Researcher: The target is a CsoR family copper-sensing transcriptional repressor from Candidatus Hakubella thermalkaliphila. Its helices present leucines, isoleucines and valines among charged side chains, so a binder has to cover greasy surface without stranding charges away from water.

The target sequence is: MSCYLKGKDKILIRLKRMEGQVRGIQRMVQQGKYCIDILTQLSSVMAASQKLGLIVLENHIQGCVRDTVSHKRDNASVEELVKVIQEFVKS

The starting design, a 65-residue minibinder, is: MTHEEQYEAAKGNEGADLAVIAVGLYIMIDRVANDPDSDEDDIEAAKRVVELADELYQIYLESQQ

In silico complex, binder last:
């Protein structure tokens, strides 16, 4: 399942924002900022990762639904998806 | 039953992979929906994924007949 052109641009924009957030945290560490403020910004990056993960998964889940309805589902690809979701849920 | 409890109950059931996926998605969706910093695009994506998770869970329920 492809999420190229339109989906790709939105994903890259979010990744660019996250890169800026991480660079901001680097500056906070260099400046000796209060550790709770640094942890708050780290939590913000984690939240951004969760939101991006949902967007990336949306395209894949849409294909999984389509394949399941048309009885073209591959059990190995479903198991892969289960494992990825389990890792996100654990974090 | 919470989504976490549904998730644990579905694990290890070979025919339950769709349920595990759907409930896992609900947990991820709830995290986004409960985050006060979520913007309009985040909420819209969560709403679209809810519809997909609902479809997977419905297919699972029908497979249990």
């Amino acid at each position: 399942m492809s999420c190229y052109l339109k989906g790709k641009d939105k994903i890259l924009i979010r990744l660019k924002r996250m890169e800026g957030q991480v660079r901001g945290i680097q500056r906070m560490v260099q400046q000796g900022k209060y550790c709770i403020d640094i942890l708050t910004q780290l939590s913000s990056v984690m939240a951004a990762s969760q939101k991006l993960g949902l967007i990336v998964l949306e395209n894949h889940i849409q294909g999984c639904v389509r394949d399941t309805v048309s009885h073209k589902r591959d059990n190995a690809s479903v198991e892969e998806l289960v494992k990825v979701i389990q890792e996100f849920v654990k974090s | 039953m919470t989504h976490e409890e549904q998730y644990e109950a579905a694990k290890g059931n070979e025919g339950a992979d769709l349920a595990v996926i759907a409930v896992g998605l609900y947990i991820m969706i709830d995290r986004v929906a409960n985050d006060p910093d979520s913007d309009e695009d985040d909420i819209e994506a969560a709403k679209r994924v809810v519809e997909l998770a609902d479809e997977l869970y419905q297919i699972y329920l029908e497979s249990q007949q």

Modeller: Every structure and outcome here is computed by a predictive model, with nothing measured in a lab. At the start, binder helix 2 lays I21, L25 and M28 across hydrophobic target residues including L54, I61 and I85. On helix 3, binder D42 forms salt bridges with target R14 and K51, and binder R48 with target E58. Each trial edits the best binder so far, the template, and is compared with it.

Researcher: Binder L52, on helix 3, rests against target E58, I61 and Q62. Does L52Y reduce how well the binder holds onto the target?

Modeller: Yes, the predicted hold is greatly reduced, and no reliable pose emerges. This template may have trouble accommodating the larger ring, but there are no contacts to confirm that.

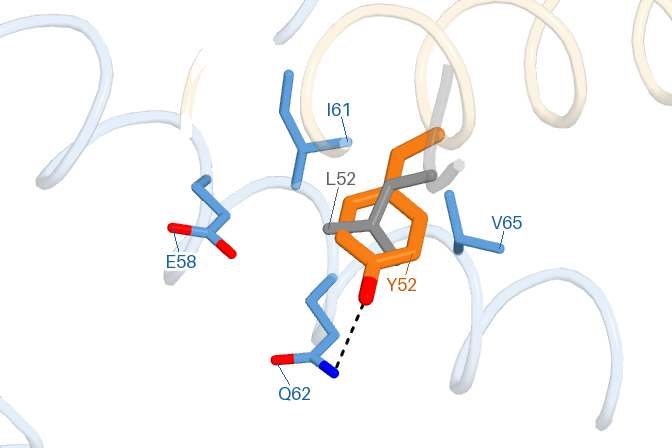
L52Y beside target E58, I61, Q62 and V65, with the old side chain gray, the new one orange and target residues blue. The close-ups each come from a single predicted structure, whose polar contacts are dashed; the text counts only contacts that most of the models share.

Researcher: Binder R31, on helix 2, lies against target V89 and hydrogen-bonds to the backbone of F88 and V89. Binder loop residue D37 grazes target K51. Does R31A+D37E leave binding intact?

Modeller: No, it severely impairs predicted binding, leaving the pose uncertain. Alanine cannot make arginine's side-chain hydrogen bonds, which is a plausible cause, though neither edit is tested alone.

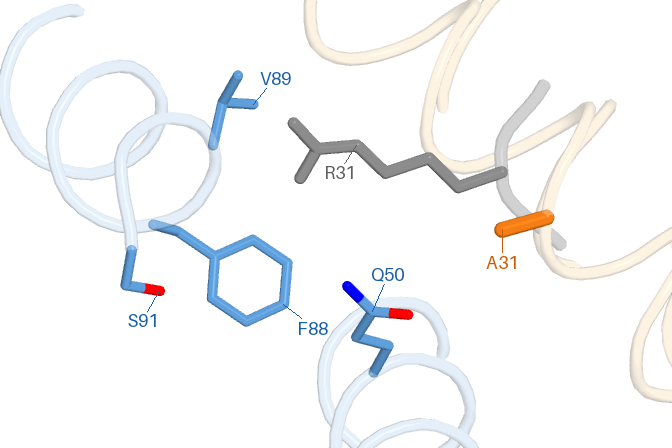
R31A with target Q50, F88, V89 and S91.

Researcher: Binder Y7, on helix 1, contacts target Q86 and V89, while V20, on helix 2, only brushes target V82 and Q86. Say whether Y7F+V20L raises binding.

Modeller: It does in the prediction, and this becomes the template. F7 has no consistent target contact, while L20 settles against target V82. Leucine's longer reach may fill a gap, but the credit cannot be divided between the edits.

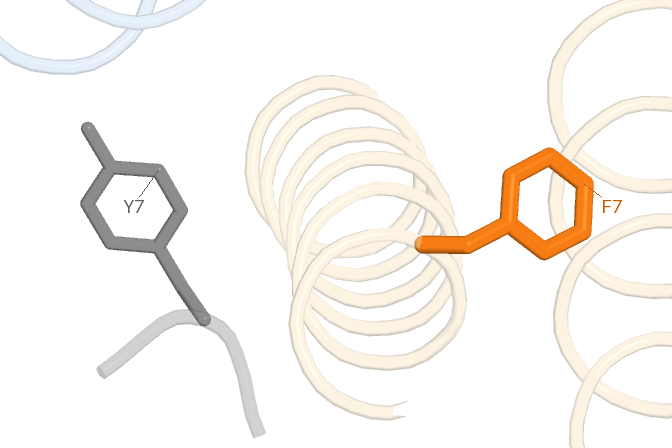
Y7F, with the old binder overlaid on the new pose and no target residue near enough to draw.

Researcher: Binder D41, on helix 3, hardly reaches target K10 and R14. Does D41E reduce the binder's hold?

Modeller: No, the modelled hold is about the same, so the template stays. The longer E41 forms salt bridges with both residues. Such pairs may gain little because water already solvates the separate charges well.

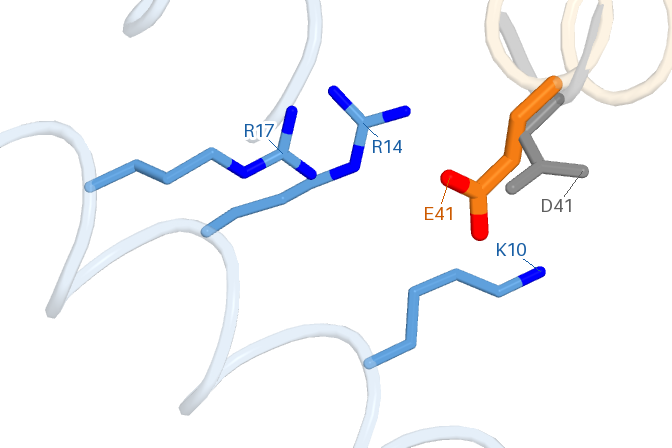
D41E with target K10, R14 and R17.

Researcher: Binder G24, on helix 2, skims target I85 and V89, and D41 still sits just within reach of target K10 and R14. Does G24L+D41E leave binding intact?

Modeller: No, it impairs predicted binding. L24 meets target I85, Q86 and V89, and E41 pairs with target R14. Binder M28 gains target V89, but L25 loses target I85, I29 loses target L54, and R31 loses its bond to target F88. Since D41E alone is neutral, the added bulk at 24 probably unsettles this template's packing.

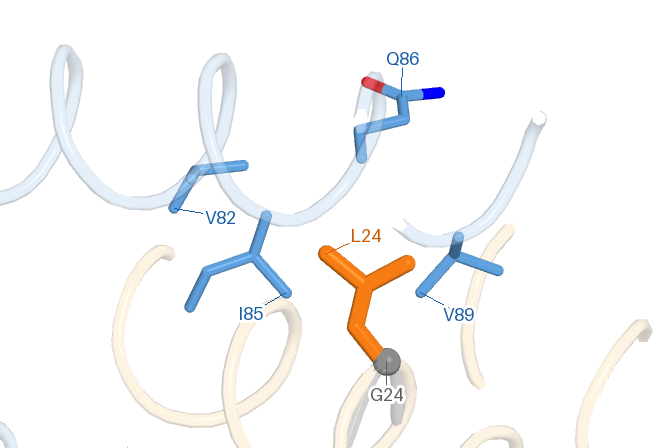
G24L with target V82, I85, Q86 and V89.

Researcher: Binder E14, on helix 2, forms a salt bridge with target R73, and L52 contacts target E58, I61 and Q62. Say whether E14L+L52Y raises binding.

Modeller: It doesn't; predicted binding falls sharply, with no dependable pose. Losing the salt bridge could matter, but L52Y alone has a similar effect on the starting design, so E14L's share is unknown.

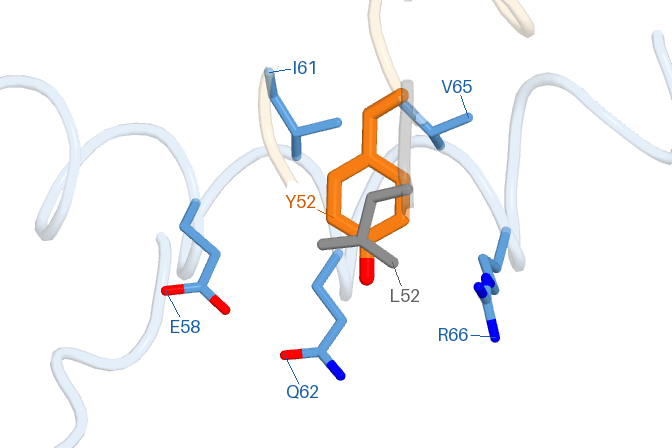
L52Y with target E58, I61, Q62, V65 and R66.

Researcher: Binder L18, on helix 2, leans on target R73. Does L18Q loosen the hold?

Modeller: Yes, the expected hold is far weaker, and the binder cannot be placed with confidence. Glutamine is similar in size but polar, which suggests this position needs a nonpolar side chain.

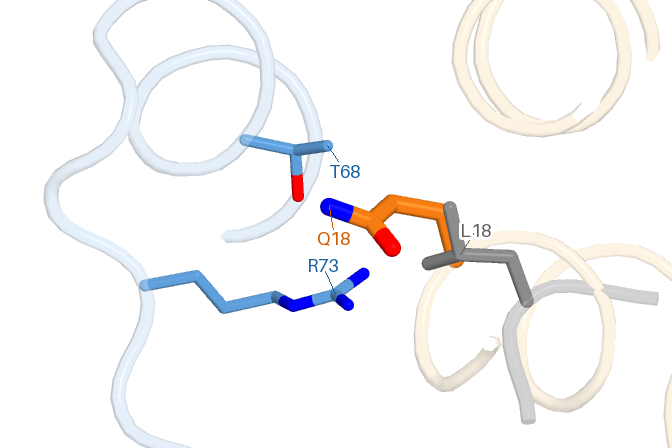
L18Q overlaid on the earlier design's pose, with target T68 and R73.

Researcher: Binder L25, on helix 2, sits against target I61 and I85, and loop residue D37 grazes target K51. Does L25K+D37V leave binding intact?

Modeller: No, computed binding is badly impaired, and no clear pose remains. Burying lysine's charge between isoleucines is the likelier cost, although D37V may contribute.

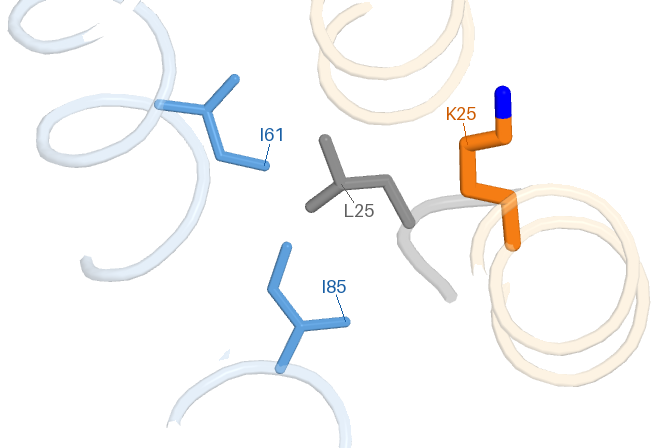
L25K with target I61 and I85.

Researcher: Binder M28, on helix 2, nestles among target L54, L57 and F88, while L52 meets target E58, I61 and Q62. Say whether M28A+L52I raises binding.

Modeller: It doesn't; it lowers predicted binding. A28 only brushes target L54, F88 and V89, and I52 keeps target I61 and Q62. Binder R31 gains target Q50, but binder L25, I29 and E55 lose contacts. Removing methionine probably leaves a hollow, though the two edits' effects cannot be separated.

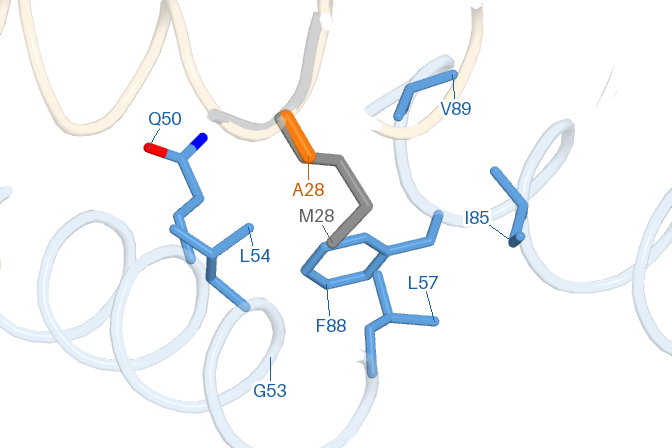
M28A with target residues including L54, L57, F88 and V89.

Researcher: Binder D17, on helix 2, lies against target V78 and V82, close to the like charge of E79. Does D17L reduce the hold?

Modeller: No, the predicted hold becomes much firmer, and this is the new template. L17 contacts target V78, E79 and V82, and binder H3 gains packing and hydrogen bonds with target Q86. Binder L25 loses target I85, I29 loses target L54, and R31 loses its bond to target F88. Leucine likely helps by removing charge repulsion while giving the valines a nonpolar partner.

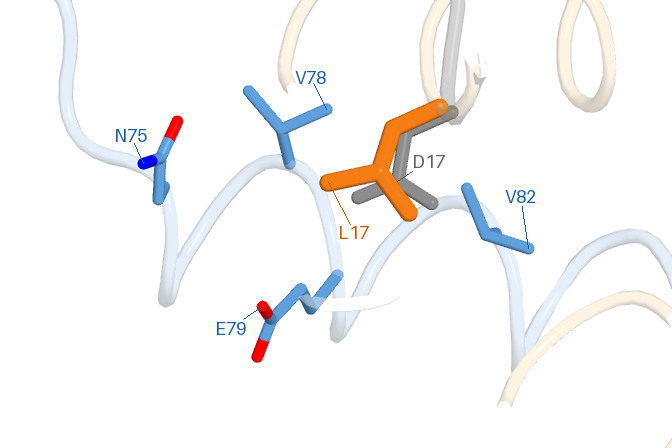
D17L with target N75, V78, E79 and V82.

Researcher: Binder H3, on helix 1, now hydrogen-bonds to target Q86, and G24 skims target I85 and V89. Does H3S+G24L leave binding intact?

Modeller: Yes, predicted binding is essentially untouched, and neither edit is kept. S3 retains packing and a backbone hydrogen bond with target Q86, and L24 meets target I85 and Q86. Binder L17, I21 and M28 lose target V82, I85 and G53 respectively, so gains and losses may cancel.

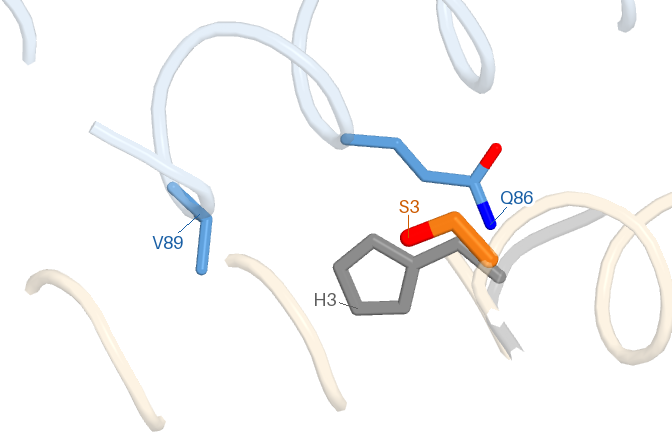
H3S with target Q86 and V89.

Researcher: In this template, binder L52 touches target I61 and Q62. Say whether L52Y raises binding here.

Modeller: It doesn't; modelled binding is flat, and leucine stays. Y52 keeps both contacts, reaches target V65 and hydrogen-bonds to target Q62. Among other shifts, binder D39 gains a salt bridge with target R14 while D42 loses one with target K51. An edit that is very costly in the starting design is tolerated here, perhaps because the binder is better anchored elsewhere.

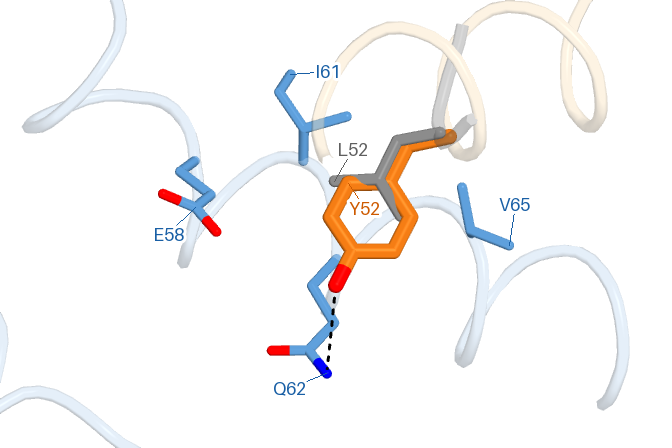
L52Y with target E58, I61, Q62 and V65.

Researcher: Binder V49, on helix 3, contacts target L54 and E58. Does V49A weaken the hold?

Modeller: No, the computed hold is essentially unaffected, and the template stands. A49 keeps only target L54. Binder L25, I29 and A45 gain contacts, while binder E55, L56 and I59 lose theirs with target V65 and T68. The packing seems to redistribute around the smaller side chain.

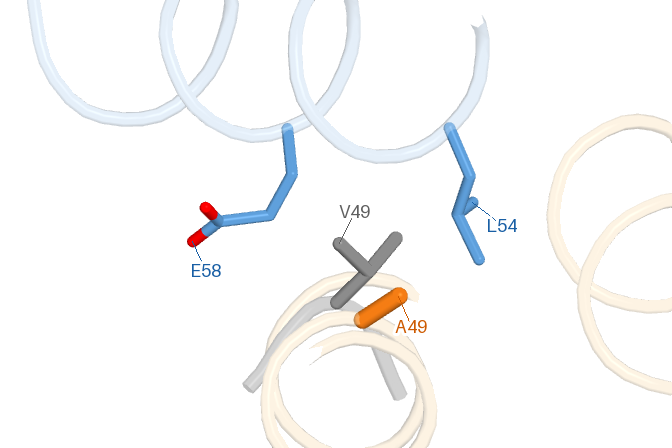
V49A with target L54 and E58.

Researcher: Binder L20 rests on target V82. Does L20M leave binding intact?

Modeller: No, it impairs predicted binding. M20 still touches target V82. Binder M28 loses target G53 and V89, while L25 and I29 regain target I85 and L54. These exchanges don't clearly explain the drop, though flexible methionine may cost more to fix in place.

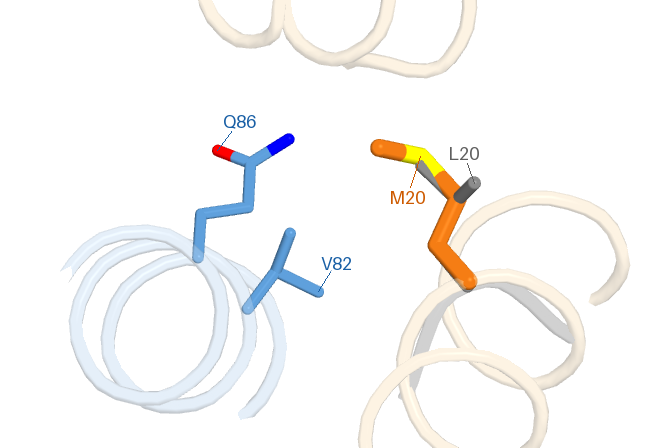
L20M with target V82 and Q86.

Researcher: Binder L18 now makes only glancing contact with target C64, T68 and V78. Say whether L18E raises binding.

Modeller: It doesn't; expected binding drops steeply, without a trustworthy pose. Such light contacts don't account for that. As with glutamine, a polar group may be poorly tolerated in a sheltered spot, or may disturb the binder's own fold.

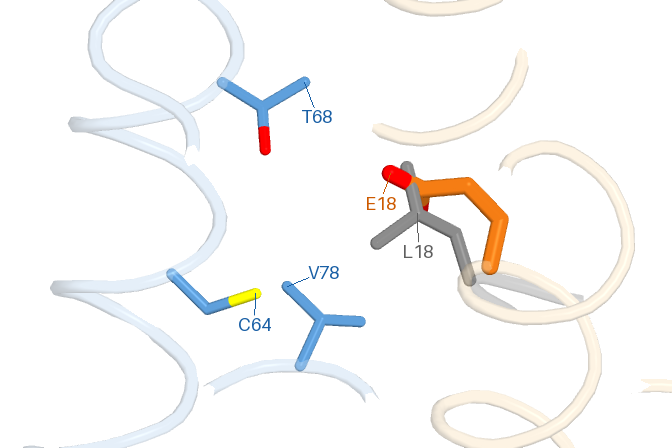
L18E overlaid on the earlier design's pose, with target C64, T68 and V78.

Researcher: Binder I27, on helix 2, touches target V89. Does I27V reduce the hold?

Modeller: No, the predicted hold is much the same, and the edit is not kept. V27 still reaches target V89, so isoleucine's extra carbon appears dispensable.

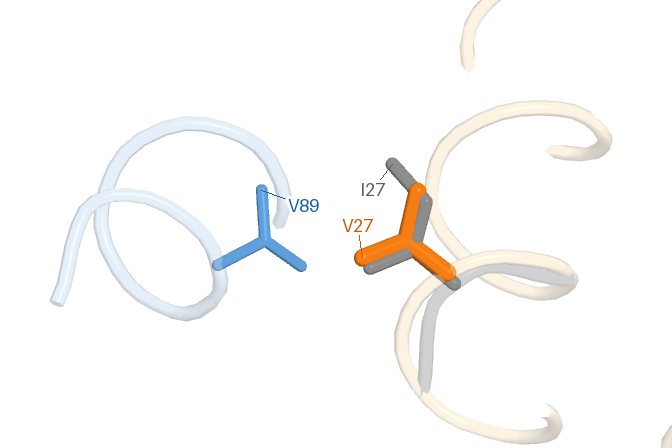
I27V with target V89.

Researcher: Binder L17 covers target V78, E79 and V82, and L18 brushes target C64, T68 and V78. Does L17Y+L18E leave binding intact?

Modeller: No, modelled binding is heavily impaired, and the pose is unresolved. L18E alone does that too, so this says little about tyrosine at 17.

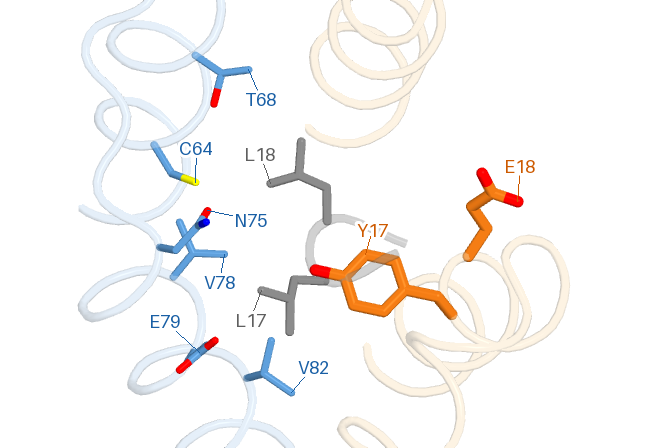
L17Y+L18E overlaid on the earlier design's pose, with target C64, T68, N75, V78, E79 and V82.

Researcher: Binder F7, on helix 1, lies against target E79, V82 and K83 in this template. Say whether F7D raises binding.

Modeller: It doesn't; it greatly lowers predicted binding, and no convincing pose appears. Aspartate probably both removes nonpolar cover from target V82 and brings a repelling charge near target E79.

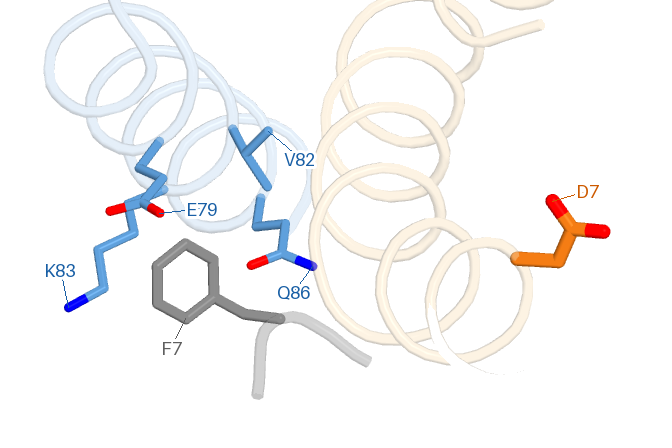
F7D overlaid on the earlier design's pose, with target E79, V82, K83 and Q86.

Researcher: Which design is best overall?

Modeller: The one carrying Y7F+D17L+V20L, which is predicted to bind far better than the start, with a confidently modelled interface.

Its sequence is: MTHEEQFEAAKGNEGALLALIAVGLYIMIDRVANDPDSDEDDIEAAKRVVELADELYQIYLESQQ

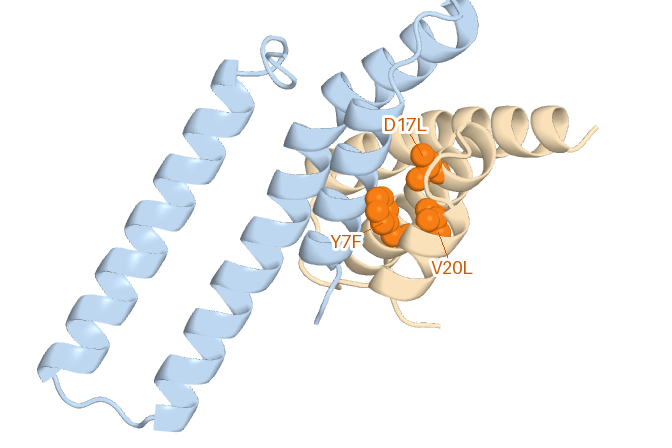
The final complex, with the target pale blue, the binder pale orange and side chains that differ from the start as orange spheres.

Researcher: What does this target want from a binder?

Modeller: The predictions favor nonpolar cover around target V78 and V82, supplied by binder F7, L17 and L20. The clearest gain comes from replacing the acid at 17 with leucine, and leucine also beats methionine at 20. Binder I21, L25 and M28 extend the hydrophobic face across target I85, I61 and L54. Around it, binder R31 bonds to the target backbone, and E14, D42 and R48 meet opposite target charges, though none of these is tested alone.

The predictions argue against acids at binder 7 and 17, near target E79, and against polar replacements for L18. Paired edits suggest, less firmly, avoiding a charge at 25 and alanine at 28 or 31. Trimming binder 27 or 49 changes little, as do extra salt bridges from 41. Added bulk at 24 or 52 brings no predicted gain, and whether it is tolerated appears to depend on the rest of the binder.